The target is the ethyl tert-butyl ether degradation protein EthD from Variovorax, possibly a single domain of it: MIKVSVMYPYAAGARFDHAYYRERHMPMMKRLLGAACLYYMVDKGISGRGVGTDPAYIAKCDFVCTSVDAYRAASAQHQEEIRGDIANYTDIQPMVQISEVVVERSEV

The starting design is an 87-residue minibinder: DLLARKLAKAVPKLFKKLLKQAKKSKRAQRILRLIEAALMRDIKDYARKMKKAGKGGKKKRAKIKRDFLPVFNAVVKAARELARENQ

Modelled complex:
């Protein structure tokens, strides 16, 4: 399994519509990715490591996907629709990383 | 659609084999069940799109199939690799 992480760097005063991102953009992404994406997470930044510090990211998401090939095959079909929707919730340039999930522990 | 019906029959049969192949890994079996469910949903969505396009939508049906197959094949490949790695 791989994870596609999309991180929006924190900048004081930058616009980020968390409700649109959570309720509109991310469900659209899951629909467009189909079986390539098994599930996703959406995060709202709280802080950095130190108490009262600004977070590194105002928001981020993670798509847990079956493979890089599956993710790329699904997302390539929809690049314009995906890019066009970003302006509806932010003008922050995202950082993107594709990672292999090497360990996942579900013990609580 | 004939392809959708064929795949809806074939996917459960394939995953029965893959789950047996990965029987020593509960994590791999859980992931394989998630993949099977996701593939079955994509097949249903593909069939719905093909029906909605109708017989007069030959170009639209060709695009729907062209969009579906690369993703389906990549996901099945990933499932087979997961099962093999956990044999």
């Amino acid at each position: 399994m791989i994870k596609v992480s999309v991180m929006y760097p924190y900048a004081a005063g930058a616009r980020f519509d968390h409700a649109y991102y959570r309720e509109r953009h991310m469900p659209m992404m899951k629909r467009l990715l189909g079986a390539a994406c098994l599930y996703y997470m959406v995060d709202k930044g709280i802080s950095g490591r130190g108490v009262g510090t600004d977070p590194a990211y105002i928001a981020k998401c993670d798509f847990v996907c079956t493979s890089v090939d599956a993710y790329r095959a699904a997302s390539a079909q929809h690049q314009e629709e995906i890019r066009g929707d970003i302006a509806n919730y932010t003008d922050i340039q995202p950082m993107v990383q594709i990672s292999e999930v090497v360990v996942e522990r579900s013990e609580v | 659609d004939l392809l959708a019906r064929k795949l809806a029959k074939a996917v459960p049969k394939l995953f029965k084999k893959l789950l047996k192949q990965a029987k020593k890994s509960k994590r791999a079996q859980r992931i394989l069940r998630l993949i099977e469910a996701a593939l079955m949903r994509d097949i249903k969505d593909y069939a719905r799109k093909m029906k909605k396009a109708g017989k007069g939508g030959k170009k639209k049906r060709a695009k729907i199939k062209r969009d579906f197959l690369p993703v389906f094949n990549a996901v099945v490949k990933a499932a087979r690799e997961l099962a093999r790695e956990n044999q």

The target site combines helical residues (K30, D69, A70, A73, A74, Q77), strand residues (L38, Y39) and loop residues (M1, G34, A35, A36, T66, S67, E104, S106). The binder meets it with helices 2 and 3. Every mutation is made in the binder and judged against the incumbent, the best design so far. All structures and outcomes here are predictions from computation, untested by experiment.

## Design 1: V71G

What happens when V71, in helix 3, becomes glycine?

Result: A large predicted loss. V71 packs against target A73 and A74, whereas the mutant cannot be placed on the target with confidence. Glycine removes the side chain and tends to loosen helices, and either effect could be responsible.

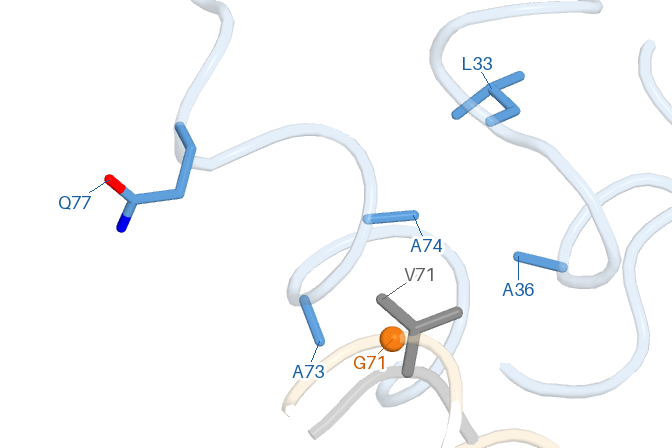
V71G near target A73, A74 and Q77, with the old side chain gray, the new one orange and target residues blue. Throughout, dashed lines are the polar contacts of just the one model drawn; the text counts only contacts that most of the models share.

## Design 2: L39K and R41Q

How does helix 2 respond to L39K with R41Q?

Result: The design is predicted to bind far more weakly. In the incumbent, L39 grazes target A35, and R41 sits near the similarly charged target K30. The mutant has no reliable binding mode. Lysine at a nonpolar spot may cost more than any relief from repulsion, but the effects cannot be separated.

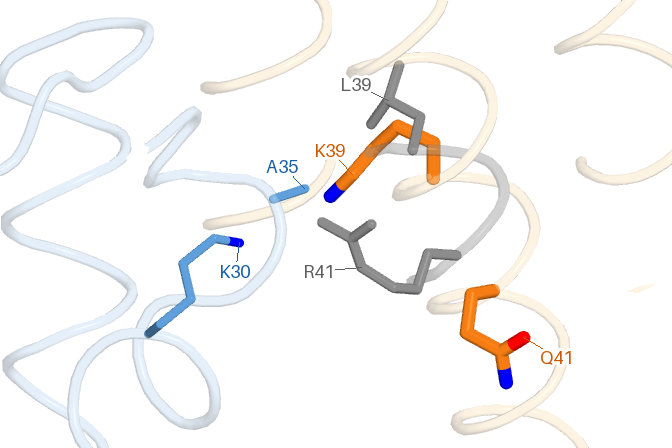
L39K and R41Q with target K30 and A35.

## Design 3: I31M

Does methionine in place of I31, in helix 2, make a difference?

Result: Predicted binding is essentially unchanged. Both hydrophobic side chains rest against target M1, so methionine seems to do the same job. The starting design remains the incumbent.

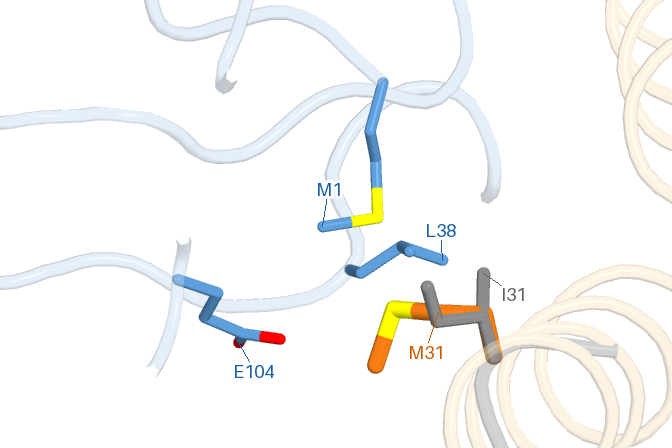
I31M with target M1, L38 and E104.

## Design 4: A74R and K77P

What do A74R and K77P do together in helix 3?

Result: They are expected to hurt badly. Binder A74 lies against target D69 and A70, with K77 just brushing D69, but the mutant's placement is uncertain. Proline lacks the backbone NH that a helix uses for hydrogen bonding, making it a plausible culprit, though arginine may contribute.

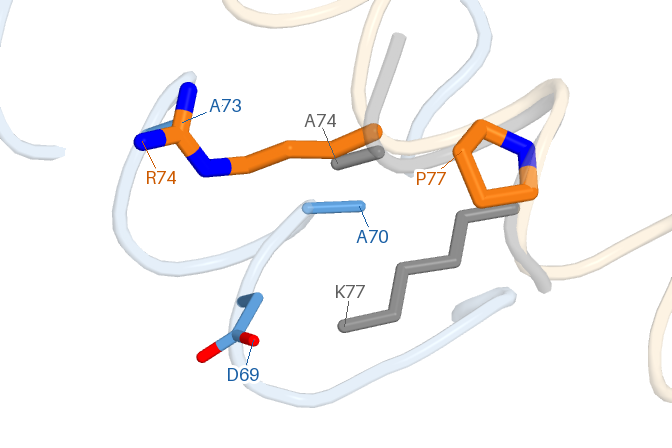
A74R and K77P with target D69, A70 and A73.

## Design 5: A38G and V75F

What follows from A38G in helix 2 and V75F in helix 3?

Result: Predicted binding falls steeply. Both original residues pack against target A35, and no dependable pose emerges once they change. A phenylalanine ring may crowd this close approach, although the pair cannot establish that.

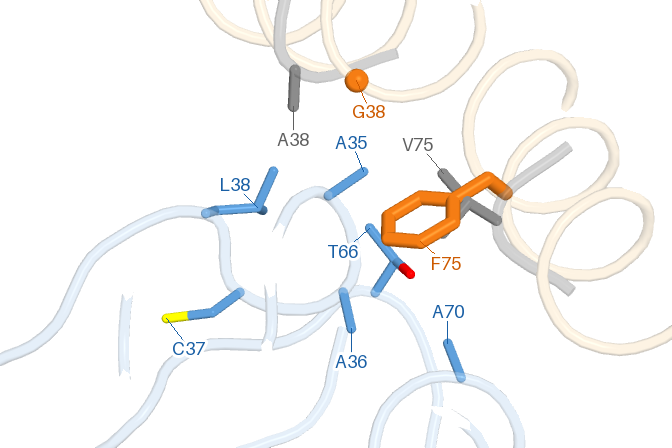
V75F and A38G with target A35, L38 and T66.

## Design 6: A74M

How does A74M fare on its own?

Result: It is predicted to bind more weakly. Methionine keeps alanine's contacts with target D69 and A70 and also reaches A73. The contacts do not explain the loss, but they show that touching more of the target need not help.

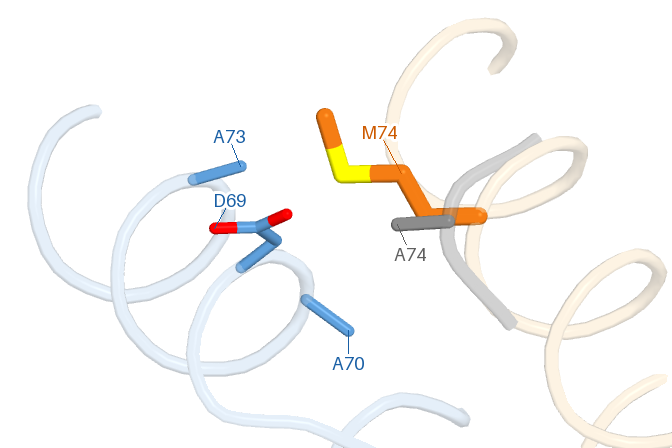
A74M with target D69, A70 and A73.

## Design 7: I31K

What if I31 becomes lysine?

Result: A predicted gain, and this design becomes the incumbent. K31 still packs against target M1 and adds a salt bridge to target E104. Lysine's hydrocarbon stem and charged tip probably suit these neighbors together, which methionine could not do. Meanwhile binder R27, which paired with E104 at the start, now sits near the positive target R105.

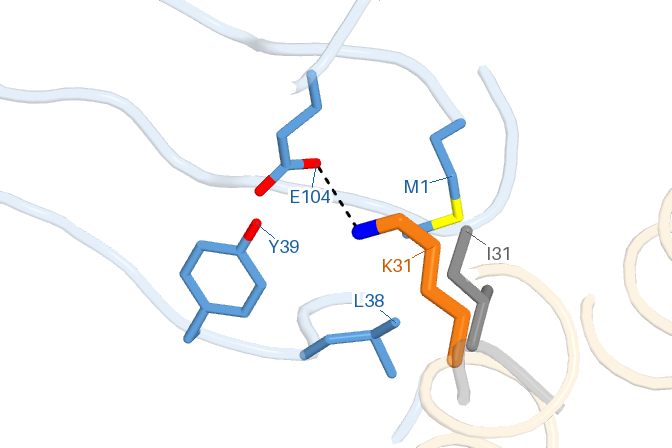
I31K with target M1, L38, Y39 and E104.

## Design 8: R27L and A38G

With K31 in place, what do R27L and A38G do in helix 2?

Result: The design is predicted to bind more tightly, and both mutations carry forward. L27 packs against target E104, replacing arginine's like-charge encounter with R105, while G38 only skims target A35. Binder K31 gains packing with target L38, and binder L39 with A35, though binder D42 loses it with target G34.

Relieved repulsion is a plausible cause, but neither mutation is isolated. Since G38 is tolerated here, suspicion in design 5 shifts toward V75F.

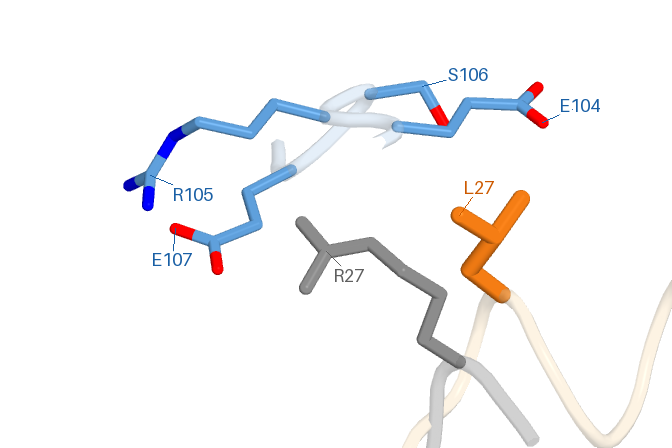
R27L with target E104, R105 and S106.

## Design 9: K44R and P70A

What is the effect of K44R in helix 2 with P70A in helix 3?

Result: The pair is expected to help and joins the incumbent. Position 44 has no lasting target contact before or after, and position 70 only grazes target A73 in either form. Binder D42 regains its packing against target G34. The mutated residues' own contacts explain little; replacing proline may steady helix 3, though K44R could also matter.

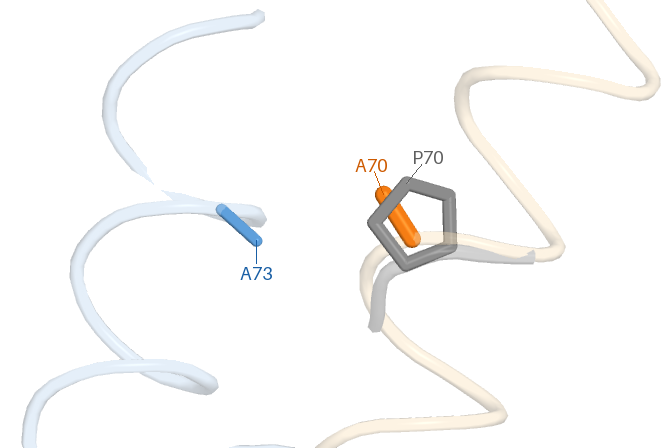
P70A with target A73.

## Design 10: R30K and V71N

How do R30K in helix 2 and V71N in helix 3 compare with the incumbent?

Result: They bring a large predicted loss. Binder R30 hydrogen-bonds to target S106, whereas lysine finds no stable partner. N71 keeps the packing against target A73 and A74 and adds a hydrogen bond to the A74 backbone. The lost S106 bond, a polar group on a nonpolar patch, or both may outweigh that addition.

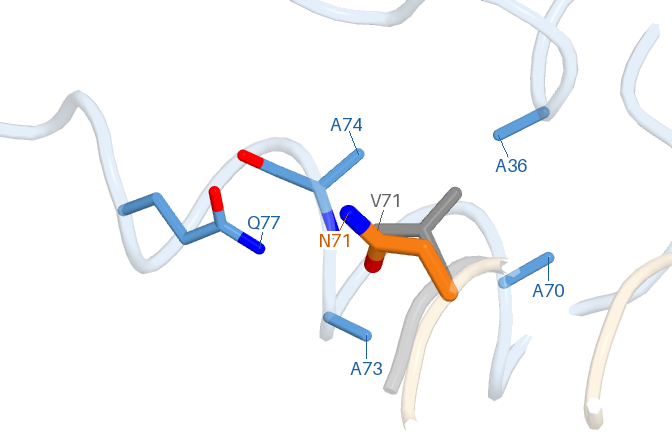
V71N with target A73, A74 and Q77.

## Design 11: L27F and K31I

What happens with L27F and K31I in helix 2?

Result: Binding is predicted to weaken. F27 keeps contact with target E104 and extends to M1. I31 packs against target M1 and L38 as lysine does, but cannot form the salt bridge to E104. Losing that bridge is the likely cost, consistent with design 7, although phenylalanine's share is unknown.

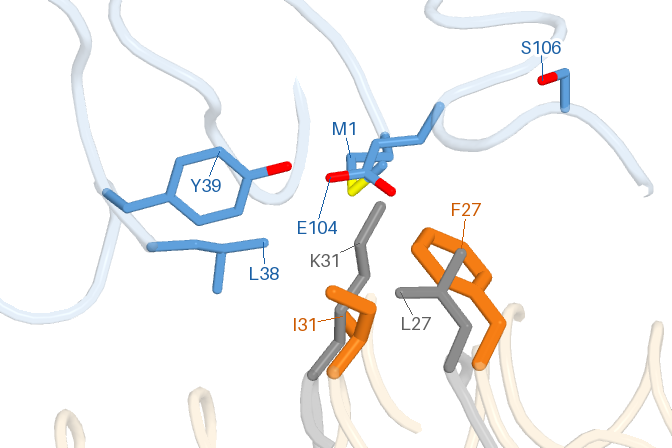
K31I and L27F with target M1, L38 and E104.

## Design 12: V71I

Does adding a carbon through V71I matter?

Result: The mutation is expected to hurt. Isoleucine meets target A73 and A74 just as valine does, but binder D42 loses its packing against target G34. The extra bulk may shift how the binder sits, with effects on the other helix.

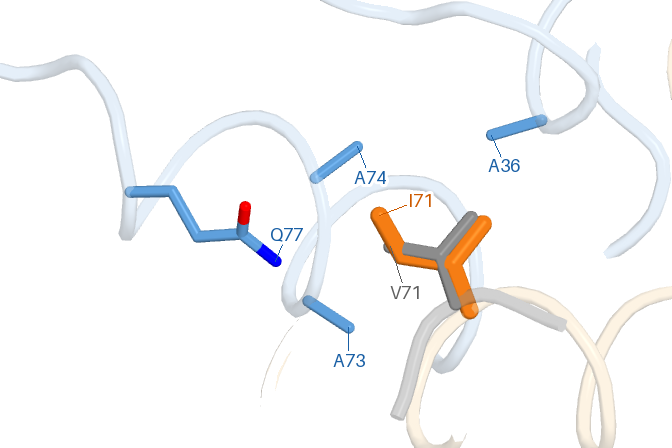
V71I with target A73, A74 and Q77.

## Design 13: L39F and D42N

What comes of L39F and D42N in helix 2?

Result: This design is predicted to bind much more weakly. F39 makes only glancing contact with target A35, where leucine packs well. N42 keeps aspartate's packing and backbone hydrogen bond with A35 but loses contact with target G34. The loop may fit the ring poorly, favor the charged aspartate, or both.

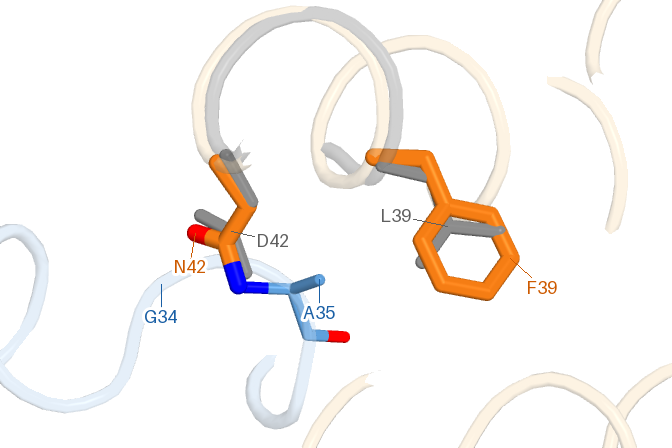
D42N and L39F with target G34 and A35.

## Design 14: R30K and V71R

How does R30K fare when paired with V71R?

Result: A predicted loss. Position 30 again gives up its hydrogen bond to target S106. R71 hydrogen-bonds to the backbone of target L32 and packs against target A74, but loses valine's contact with A73. The drop is milder than in design 10, which differs only at position 71, so arginine seems better tolerated there than asparagine.

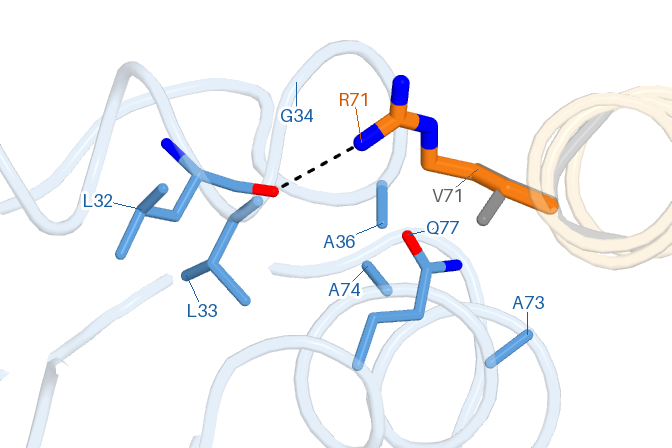
V71R with target L32, A73 and A74.

## Design 15: A74L

What does leucine do at binder position 74?

Result: Predicted binding stays about level, and the incumbent keeps its alanine. Both residues pack against target D69 and A70. There is evidently some room here, so size alone is unlikely to explain methionine's loss in the earlier background.

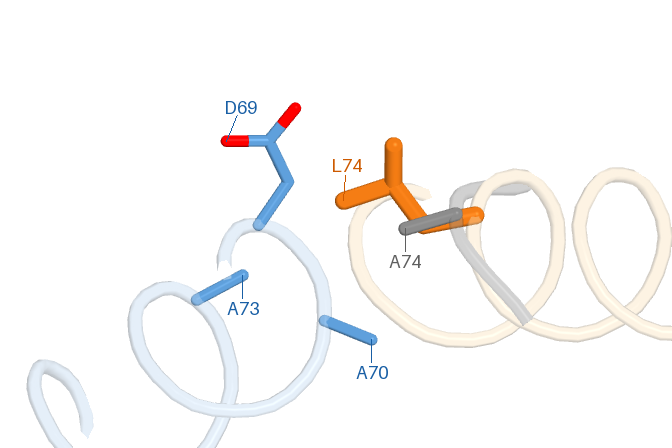
A74L with target D69, A70 and A73.

## Design 16: V71A

What if V71 is trimmed to alanine?

Result: The mutation is expected to hurt. Alanine still touches target A73 and A74, but binder D42 loses its packing against target A35. With smaller and larger replacements both faring worse, valine's shape probably helps seat the binder.

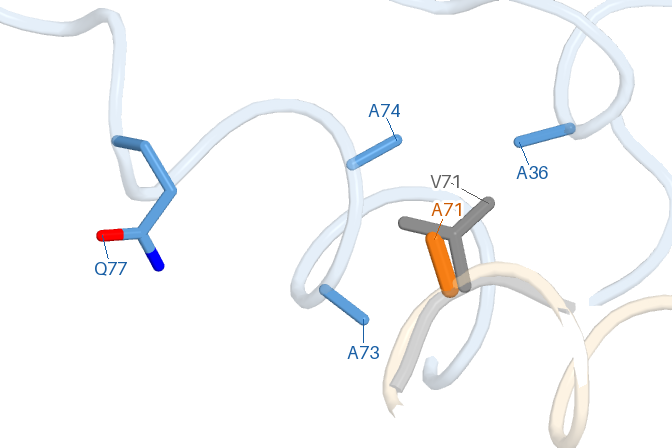
V71A with target A73, A74 and Q77.

## The overall best

Design 9 is the best overall. It carries R27L, I31K, A38G, K44R and P70A, has a confidently modelled interface, and is predicted to bind far more tightly than the start.

Its sequence is: DLLARKLAKAVPKLFKKLLKQAKKSKLAQRKLRLIEAGLMRDIRDYARKMKKAGKGGKKKRAKIKRDFLAVFNAVVKAARELARENQ

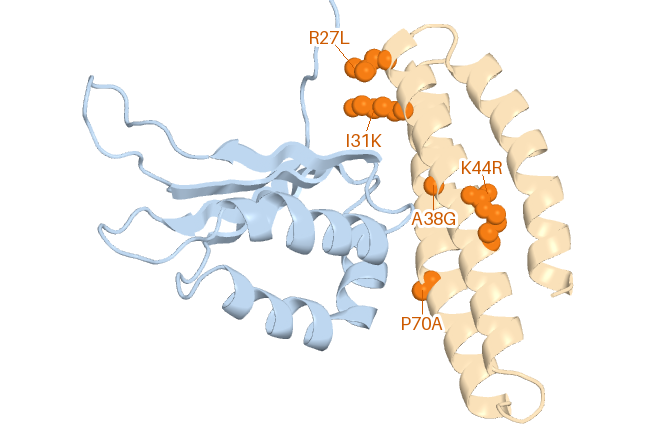
The final complex, with the target pale blue, the binder pale orange and side chains that differ from the start as orange spheres.

## What this target wants

On helix 2, the predictions favor lysine at 31, which packs against target M1 and L38 while pairing with E104. Alongside it they favor leucine at 27, where arginine can approach target R105, and keeping R30 for its hydrogen bond to target S106. Binder L39 and D42 hold the target's G34–A35 loop through nonpolar packing and a backbone hydrogen bond. The evidence for 27, 30, 39 and 42 comes only from paired mutations.

On helix 3, they favor compact nonpolar side chains: valine at 71 against target A73 and A74, alanine or leucine at 74 against target D69 and A70, and probably valine at 75 against target A35. Binder I35 (against target L38 and T66), D67 (against Q77) and A78 (against T66) also carry the interface, but were never varied.

The predictions argue against every replacement tried for V71 and against methionine at 74. More tentatively, they discourage proline in helix 3, lysine at 39, and aromatic rings beside target A35. Close fit and well-placed charge appear to matter more than added contact.